# Mutating a nanobody against a bacterial DUF721 domain-containing protein

The target was a bacterial DUF721 domain-containing protein: MKNNDHKKNKPQPISGVIGKIMSSFGISKTYHGWMVVEKWSEIVGKELAQRSKAIRFEDGILYVAVTDDAWRQEISMKSDEIISQIHSYPFGRSTKQIRLLKH

The starting nanobody, numbered sequentially rather than by an antibody scheme, was: QVQLQESGGGLVQAGGSLRLSCAASGGTLRLFTMAWFRQAPGKAREFAAGIRLSSGSTDYEDSVKGRFTISRDNAKNTMYLQMNSLKPEDTAVYYCAASVYILISSLSDPENYNYWGKGTQVTVSS

Co-folded model of the target and the binder:
Amino acid sequence: MKNNDHKKNKPQPISGVIGKIMSSFGISKTYHGWMVVEKWSEIVGKELAQRSKAIRFEDGILYVAVTDDAWRQEISMKSDEIISQIHSYPFGRSTKQIRLLKH
Amino acid sequence: QVQLQESGGGLVQAGGSLRLSCAASGGTLRLFTMAWFRQAPGKAREFAAGIRLSSGSTDYEDSVKGRFTISRDNAKNTMYLQMNSLKPEDTAVYYCAASVYILISSLSDPENYNYWGKGTQVTVSS
């Protein structure tokens, strides 16, 4: 992903003209996916976040590292519900699936 | 965001019954757990009853087991607390709480709840 925002002092949420420019180049989907990574604990709660970490977002896939096999199986069984929860946030709508990784 | 509105509180004699209602509105977030907490004058807020919306499983504080029943009506997005055999010790402000967290281990931990109502007063006279 090419990111021209590094040339500007604008770490703030996308809005107005900046938001339209980023959407035109697909940067908005990457930024929104990155917000899911950053907000993981707030989205899923401290208990799930203690056992898992959203580590990156790429091409609609959220990669989540999970610390043990039992928790990875549990999260996998609830992946549709977790995706639905992510979609309830405006920045979460570009997340199409969750891929679980061993930690 | 989700708004929670409690109703059904009031004054009742010991031994009586009340049914509290909590209507959830205003959000697109799916709720996974709802609960009632209560706070008596001069005391900390304490868990009374909770329900996991996906499984229907419930949990109750020991002092209310057998007297209180938590339930919900999905069509109305409303949760209820049926309180029977009320005692003066049940006098408190009752708060509805809701959680968007998919997996929580304890229904009684207030940190697991994202949304809170303003509360409804229940007063049980001797």
């Amino acid at each position: 992903m090419k990111n021209n925002d590094h040339k500007k002092n604008k770490p703030q949420p996308i809005s107005g003209v900046i938001g339209k420019i980023m959407s035109s180049f697909g940067i908005s989907k990457t930024y929104h996916g990155w917000m899911v990574v950053e907000k993981w604990s707030e989205i899923v709660g401290k208990e799930l976040a203690q056992r898992s970490k959203a580590i990156r977002f790429e091409d609609g896939i959220l990669y989540v590292a999970v610390t043990d096999d039992a928790w990875r199986q549990e999260i996998s069984m609830k992946s549709d519900e977790i995706i639905s929860q992510i979609h309830s946030y405006p920045f979460g709508r570009s997340t199409k699936q969750i891929r679980l990784l061993k930690h | 965001q989700v708004q929670l509105q409690e109703s059904g509180g009031g004054l009742v004699q010991a031994g009586g019954s009340l049914r509290l209602s909590c209507a959830a509105s205003g959000g697109t977030l799916r709720l996974f757990t709802m609960a009632w907490f209560r706070q008596a004058p001069g005391k900390a807020r304490e868990f009374a009853a909770g329900i996991r919306l996906s499984s229907g499983s419930t949990d109750y504080e020991d002092s209310v087991k057998g007297r209180f029943t938590i339930s919900r009506d999905n069509a109305k997005n409303t949760m209820y607390l049926q309180m029977n055999s009320l005692k003066p010790e049940d006098t408190a402000v009752y708060y509805c709480a809701a959680s968007v967290y998919i997996l929580i281990s304890s229904l009684s931990d207030p940190e697991n709840y994202n949304y809170w109502g303003k509360g409804t007063q229940v007063t049980v006279s001797s």

All structures and binding effects described here were predicted by computation, and none was measured.

1. The first step changed Y to A at position 101 in the nanobody's CDR3, where the tyrosine lay against target I43, V44 and G45. The mutation was predicted to diminish binding, and the starting design remained the incumbent. The variant could not be placed reliably on the target, so it is only an inference that the ring helped seat the loop in this design.

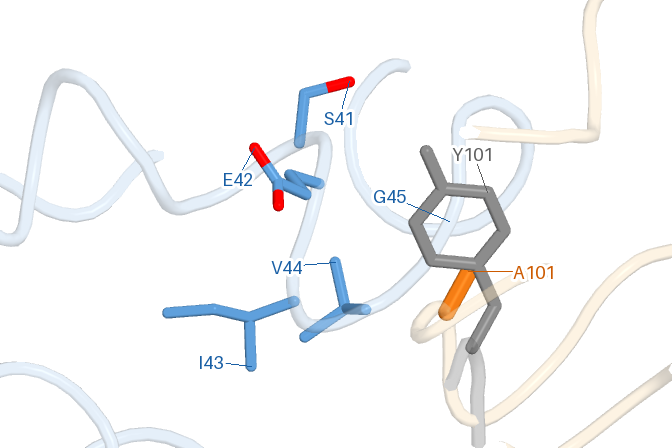
Y to A at position 101 beside target S41 through G45, with the old side chain gray, the new one orange and target residues blue. These views use one predicted model apiece and draw its polar contacts as dashes; some don't hold up in repeat predictions, and the text doesn't count them.

2. Next came Y to H at position 101, offering a smaller ring to the same target stretch, I43 to G45. Predicted binding was diminished. Again no dependable pose emerged, leaving no contacts to inspect, though the more polar imidazole may have been a poor substitute for tyrosine's broad face.

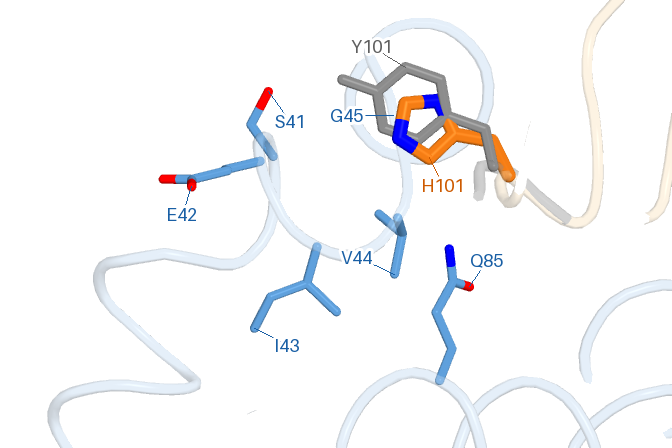
Y to H at position 101, with target S41 through G45 and Q85.

3. CDR3 residue S106 only grazed target E47, and this step changed S to N at position 106. Predicted binding was essentially unchanged, so the serine stayed. The asparagine formed a backbone hydrogen bond with E47, while binder L103 picked up target I75 and binder Y101 lost target I43. These small shifts may have cancelled out.

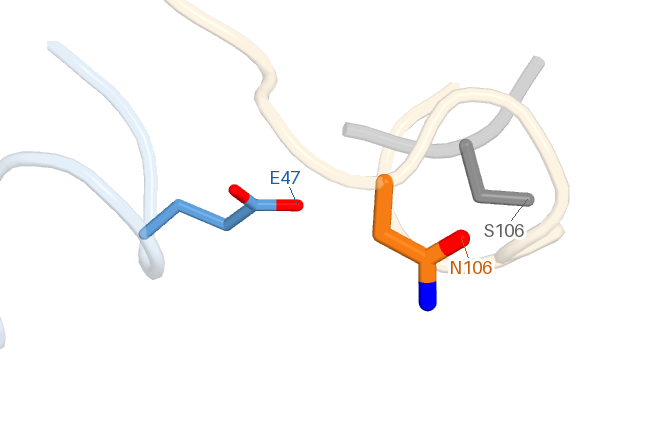
S to N at position 106, next to target E47.

4. In CDR1, F to L at position 32 replaced a ring that rested on target E81. This was predicted to boost binding, and the variant became the incumbent. The leucine leaned on target Q85 instead, and nearby binder R30 gained backbone and side-chain hydrogen bonds to that glutamine. A smaller hydrophobic residue probably let CDR1 settle more closely against this target helix.

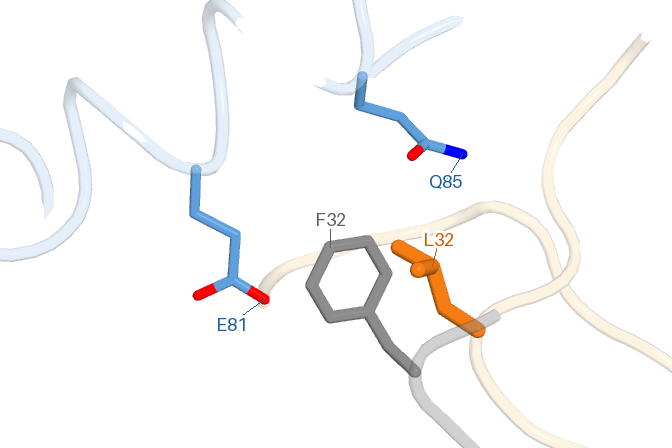
F to L at position 32, with target E81 and Q85.

5. The mutation S to D at position 105 altered a CDR3 serine that held target E47 through both backbone and side-chain hydrogen bonds. Binding was predicted to diminish, and the mutation was dropped. No trustworthy pose was obtained, but the likely trouble was the exchange of a hydroxyl donor for a carboxylate, which would repel the glutamate.

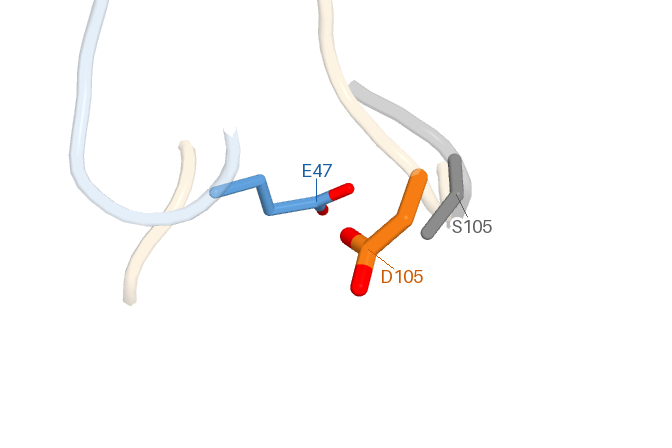
S to D at position 105 near target E47, with the variant superimposed on the earlier design's pose.

6. Back in CDR1, R to S at position 30 removed the arginine that now hydrogen-bonded to target Q85. The prediction was for diminished binding. Serine found no lasting partner, and the effects spread: binder L29 came off target Y89, and binder L32 and I102 came off Q85. New contacts from binder V100 to Q85 and from I102 to target K78 apparently did not compensate. The arginine seemed to help position its neighbours as well as making its own bonds.

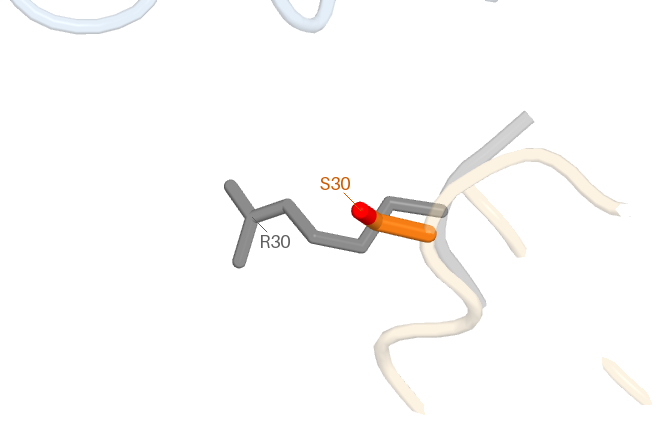
R to S at position 30, with the old binder superimposed on the new pose and no target residue near enough to draw.

7. The adjacent leucine, which sat against target S88 and Y89, was changed from L to K at position 29. Predicted binding stayed about level, and the incumbent was retained. Lysine made no persistent contact, and binder R30 and L32 lost their hold on target Q85. The contacts did not explain why these losses cost so little.

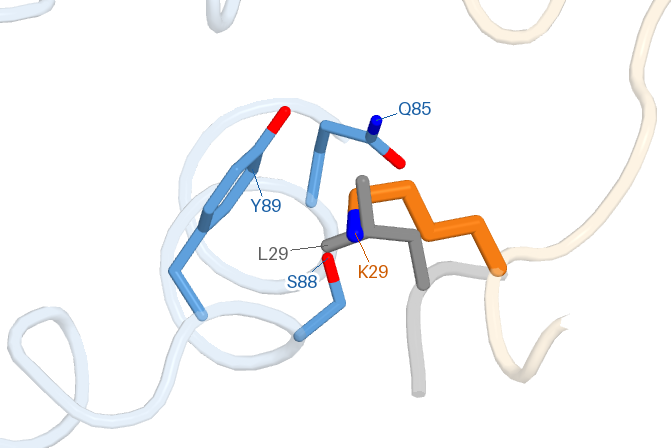
L to K at position 29, with target Q85, S88 and Y89.

8. This step changed L to Y at position 103, where the CDR3 leucine nestled among target L48, E74, I75 and K78. The tyrosine was predicted to boost binding and was carried forward. It kept L48 and lay against target W71, although binder Y101 lost its contact with target I43. A larger aromatic side chain plausibly suited the leucine and tryptophan surface, with a hydroxyl that could tolerate the charged surroundings.

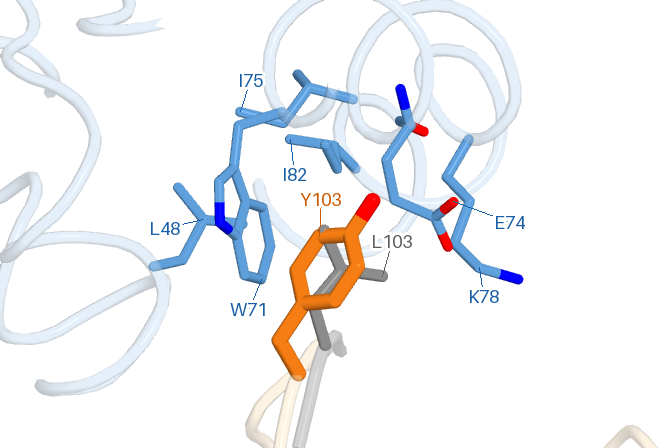
L to Y at position 103, among target L48, W71, E74, I75, K78 and I82.

9. CDR3 residue N112 by now only brushed target E47, and the next mutation was N to F at position 112. It was predicted to diminish binding. The ring did lie against E47, and binder I102 gained a contact with target L48. Covering a carboxylate with a nonpolar ring may, however, have cost it hydration without supplying a hydrogen bond in return.

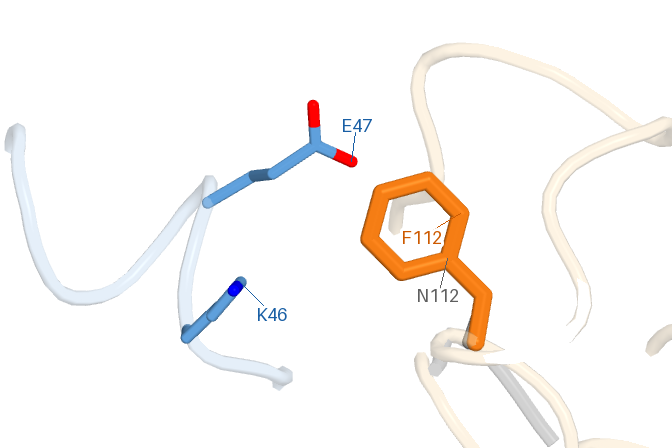
N to F at position 112, beside target K46 and E47.

10. Two CDR3 mutations came together, Y to A at position 101 and D to R at position 109. The tyrosine rested on target V44 and G45, while the aspartate, paired with target K46 in the starting design, no longer had a stable partner. The pair was predicted to boost binding greatly and gave the new incumbent. A101 only skimmed target E42 to G45, and R109 made no regular contact, but the loop around them engaged differently. Binder I102 and Y103 formed main-chain to main-chain hydrogen bonds with target I43 and V44, respectively, and binder V100 reached target E42. Binder E111 lost its salt bridge to K46. Removing the ring may have let the two backbones approach and pair. Yet the same alanine had been unfavorable in step 1, so any benefit presumably depended on L32, Y103 or R109, and neither mutation could be credited alone.

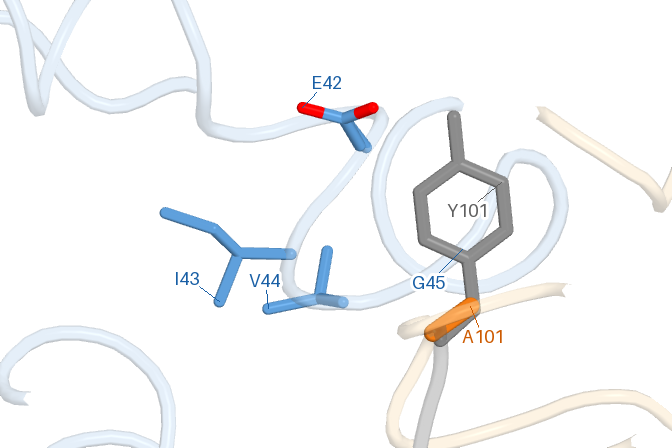
Y to A at position 101 beside target E42 through G45, with the old binder superimposed on the new pose.

11. Another CDR3 pair combined S to H at position 105 with N to K at position 114. The serine hydrogen-bonded to target E47, and the asparagine lightly touched target E42. Predicted binding diminished sharply. H105 bonded to E47 only through the backbone, and K114 formed a salt bridge with E42 but also came close to the like charge of target K39. Binder Y103 shifted from E47 toward target E74 and K78. Loss of the serine hydroxyl, repulsion between the lysines, or both could have been responsible.

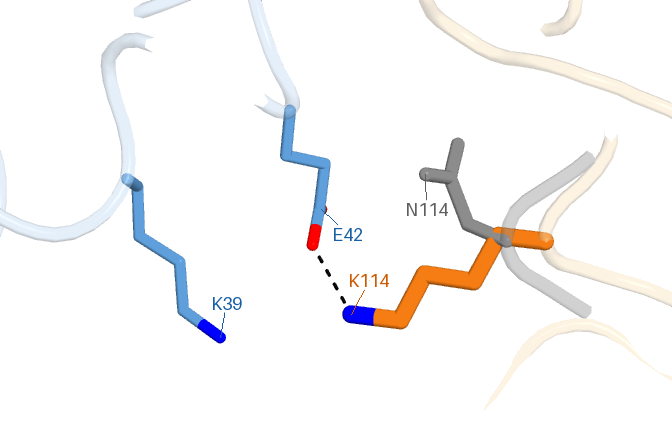
N to K at position 114, with target K39 and E42.

12. The CDR1 leucine that leaned on target Q85 was changed from L to H at position 32. Histidine was predicted to diminish binding, and leucine stayed. The new side chain scarcely reached Q85. Taken with the earlier phenylalanine, this suggested that a branched aliphatic group fitted against the glutamine better than a flat ring did.

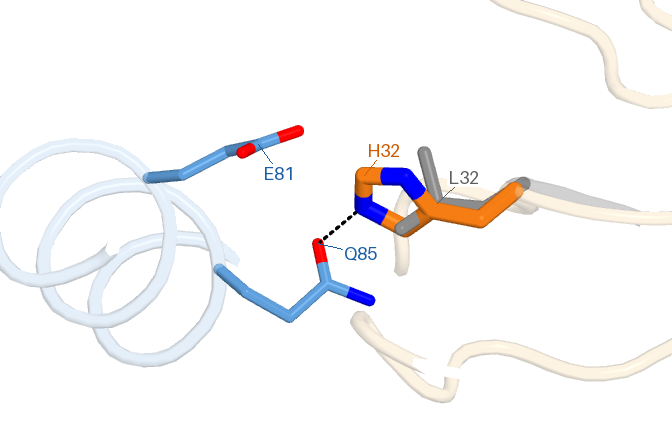
L to H at position 32, with target E81 and Q85.

13. This step paired T to L at position 28 in CDR1 with Y to D at position 103 in CDR3. The threonine hydrogen-bonded to the backbone of target S88. The tyrosine contacted target E47, L48 and W71, and its main chain paired with that of target V44. Together the mutations were predicted to diminish binding severely, and no reliable complex could be modelled. Aspartate would put a negative charge beside E47 and a hydrophobic patch, while leucine has no hydroxyl to offer S88, but their shares of the loss could not be separated.

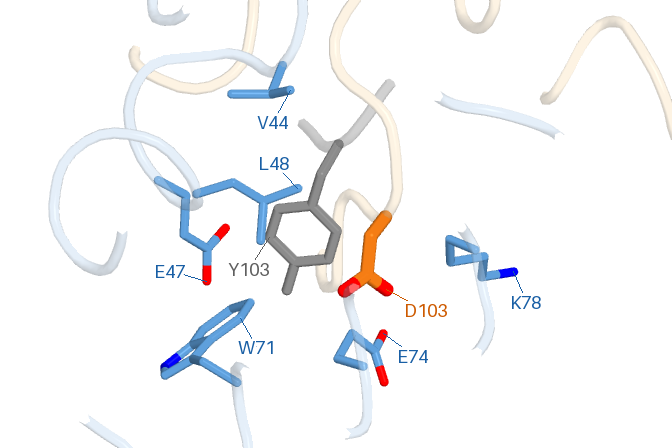
Y to D at position 103, with target V44, E47, L48, W71, E74 and K78.

14. With A to N at position 101, a larger polar residue replaced the CDR3 alanine that skimmed target E42 to G45. The result was strongly diminished predicted binding. Asparagine pressed against G45, with no other contact changes to account for so large an effect. Once the backbones had paired, there may have been little room for a larger side chain, especially an amide needing hydrogen-bond partners.

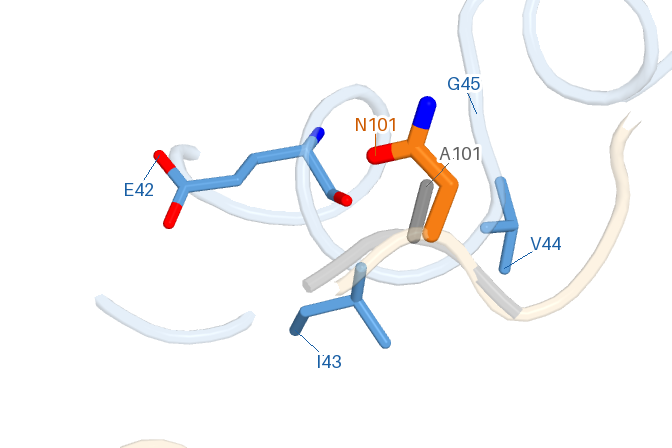
A to N at position 101, along target E42, I43, V44 and G45.

15. Next door, I to V at position 102 shortened a side chain lodged among target K78, E81, I82 and Q85, on a residue whose backbone paired with target I43. The mutation made no appreciable difference to predicted binding and was not kept. Valine preserved all those contacts, and binder Y103 additionally reached target E74 and K78. The site apparently accepted a smaller residue with the same β-branched shape.

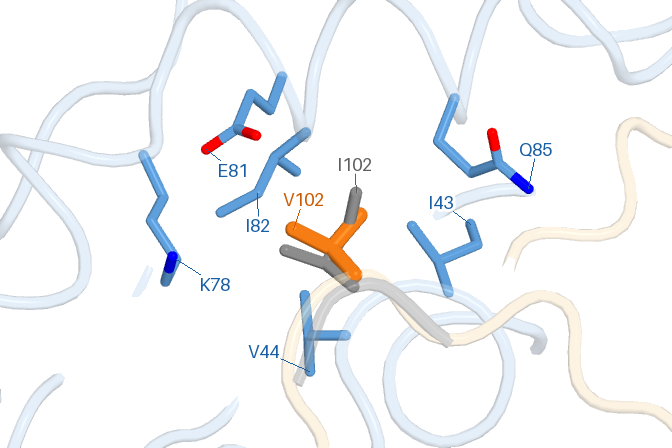
I to V at position 102, among target I43, V44, K78, E81, I82 and Q85.

16. The same isoleucine, bridging target I43 and the helix from K78 to Q85, was then changed from I to L at position 102. This isomer was predicted to diminish binding. Leucine kept the backbone bond but lost K78, and binder Y103 slipped off target E47. Since valine had been tolerated, branching at the β-carbon seemed to matter more than side-chain volume.

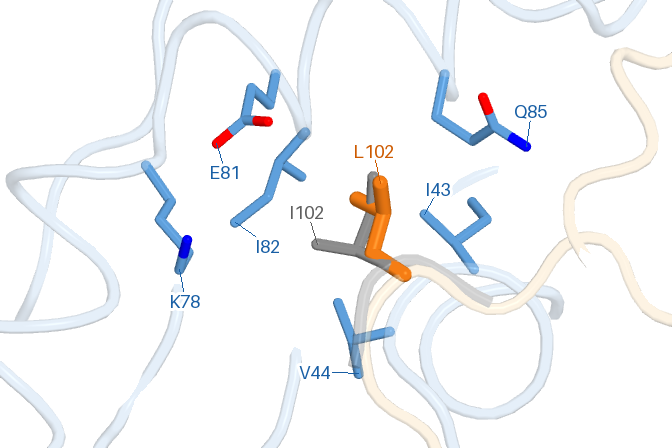
I to L at position 102, among target I43, V44, K78, E81, I82 and Q85.

17. The reverse exchange, L to I at position 29, involved a CDR1 leucine resting on target Y89. A boost in binding was predicted, and the variant became the incumbent. Isoleucine stayed on Y89, while binder R30 gained a backbone hydrogen bond to target S88. The β-branched side chain may have steadied the local main chain in a conformation suited to that bond.

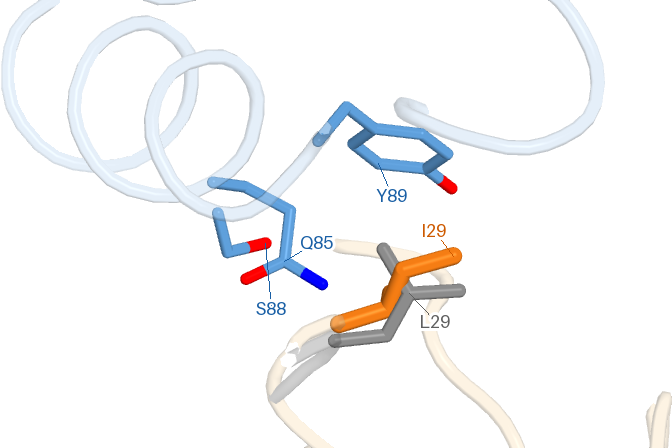
L to I at position 29, with target Q85, S88 and Y89.

18. The mutation Y to F at position 103 removed the hydroxyl from the CDR3 tyrosine, which touched target E47, L48 and W71 and paired with the backbone of target V44. It was predicted to diminish binding, so tyrosine was retained. Phenylalanine kept the backbone bond and L48, but left E47 and W71 for target V44, E74, K78 and I82, and binder I102 lost K78. The hydroxyl had no identified hydrogen bond of its own, but it may have kept the ring oriented toward W71.

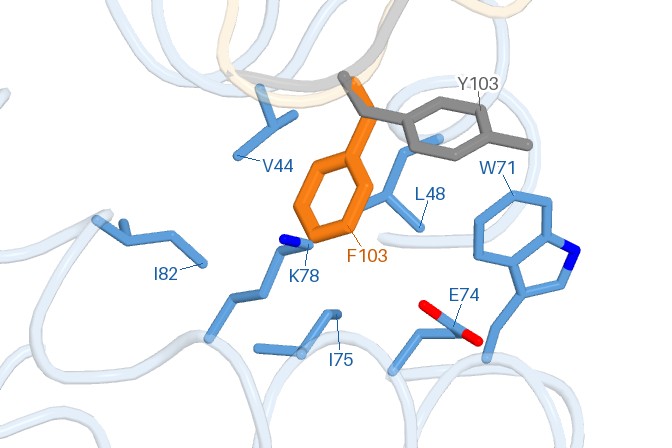
Y to F at position 103, among target V44, L48, W71, E74, I75, K78 and I82.

The best design overall was the incumbent from step 17: QVQLQESGGGLVQAGGSLRLSCAASGGTIRLLTMAWFRQAPGKAREFAAGIRLSSGSTDYEDSVKGRFTISRDNAKNTMYLQMNSLKPEDTAVYYCAASVAIYISSLSRPENYNYWGKGTQVTVSS

It carried L to I at position 29, F to L at position 32, Y to A at position 101, L to Y at position 103 and D to R at position 109. Together these were predicted to boost binding greatly over the starting nanobody, with a confidently modelled interface.

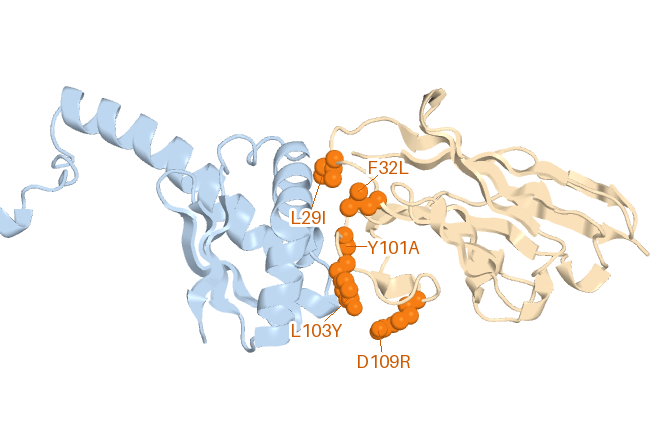
The whole final complex, with the target pale blue, the binder pale orange and side chains that differ from the start shown as orange spheres.

Against this target, the predictions favored a CDR3 whose backbone at positions 102 and 103 paired with target I43 and V44. Binder position 102 was best served by a β-branched hydrophobic residue, isoleucine or valine, against target K78, E81, I82 and Q85. Position 103 preferred tyrosine over leucine or phenylalanine, lying on target L48 and W71, and position 105 favored serine donating a hydrogen bond to target E47. Alanine at 101 was favored only in the company of binder L32, Y103 and R109, and the arginine's own contribution remained unresolved.

In CDR1, the favored arrangement put isoleucine at 29 on target Y89, leucine at 32 on target Q85, and arginine at 30 hydrogen-bonding to target S84, Q85 and S88. Binder T28 added a bond to the S88 backbone, and V100 from CDR3 contacted target E42 and Q85, though neither was varied alone.

The predictions argued against acidic side chains facing target E47, rings at binder positions 32 and 112, serine at 30, leucine at 102, and asparagine at 101 once the backbones had paired. Added contacts were not enough by themselves, and most of the predicted gains came with new backbone hydrogen bonds made by neighbours of a mutated residue.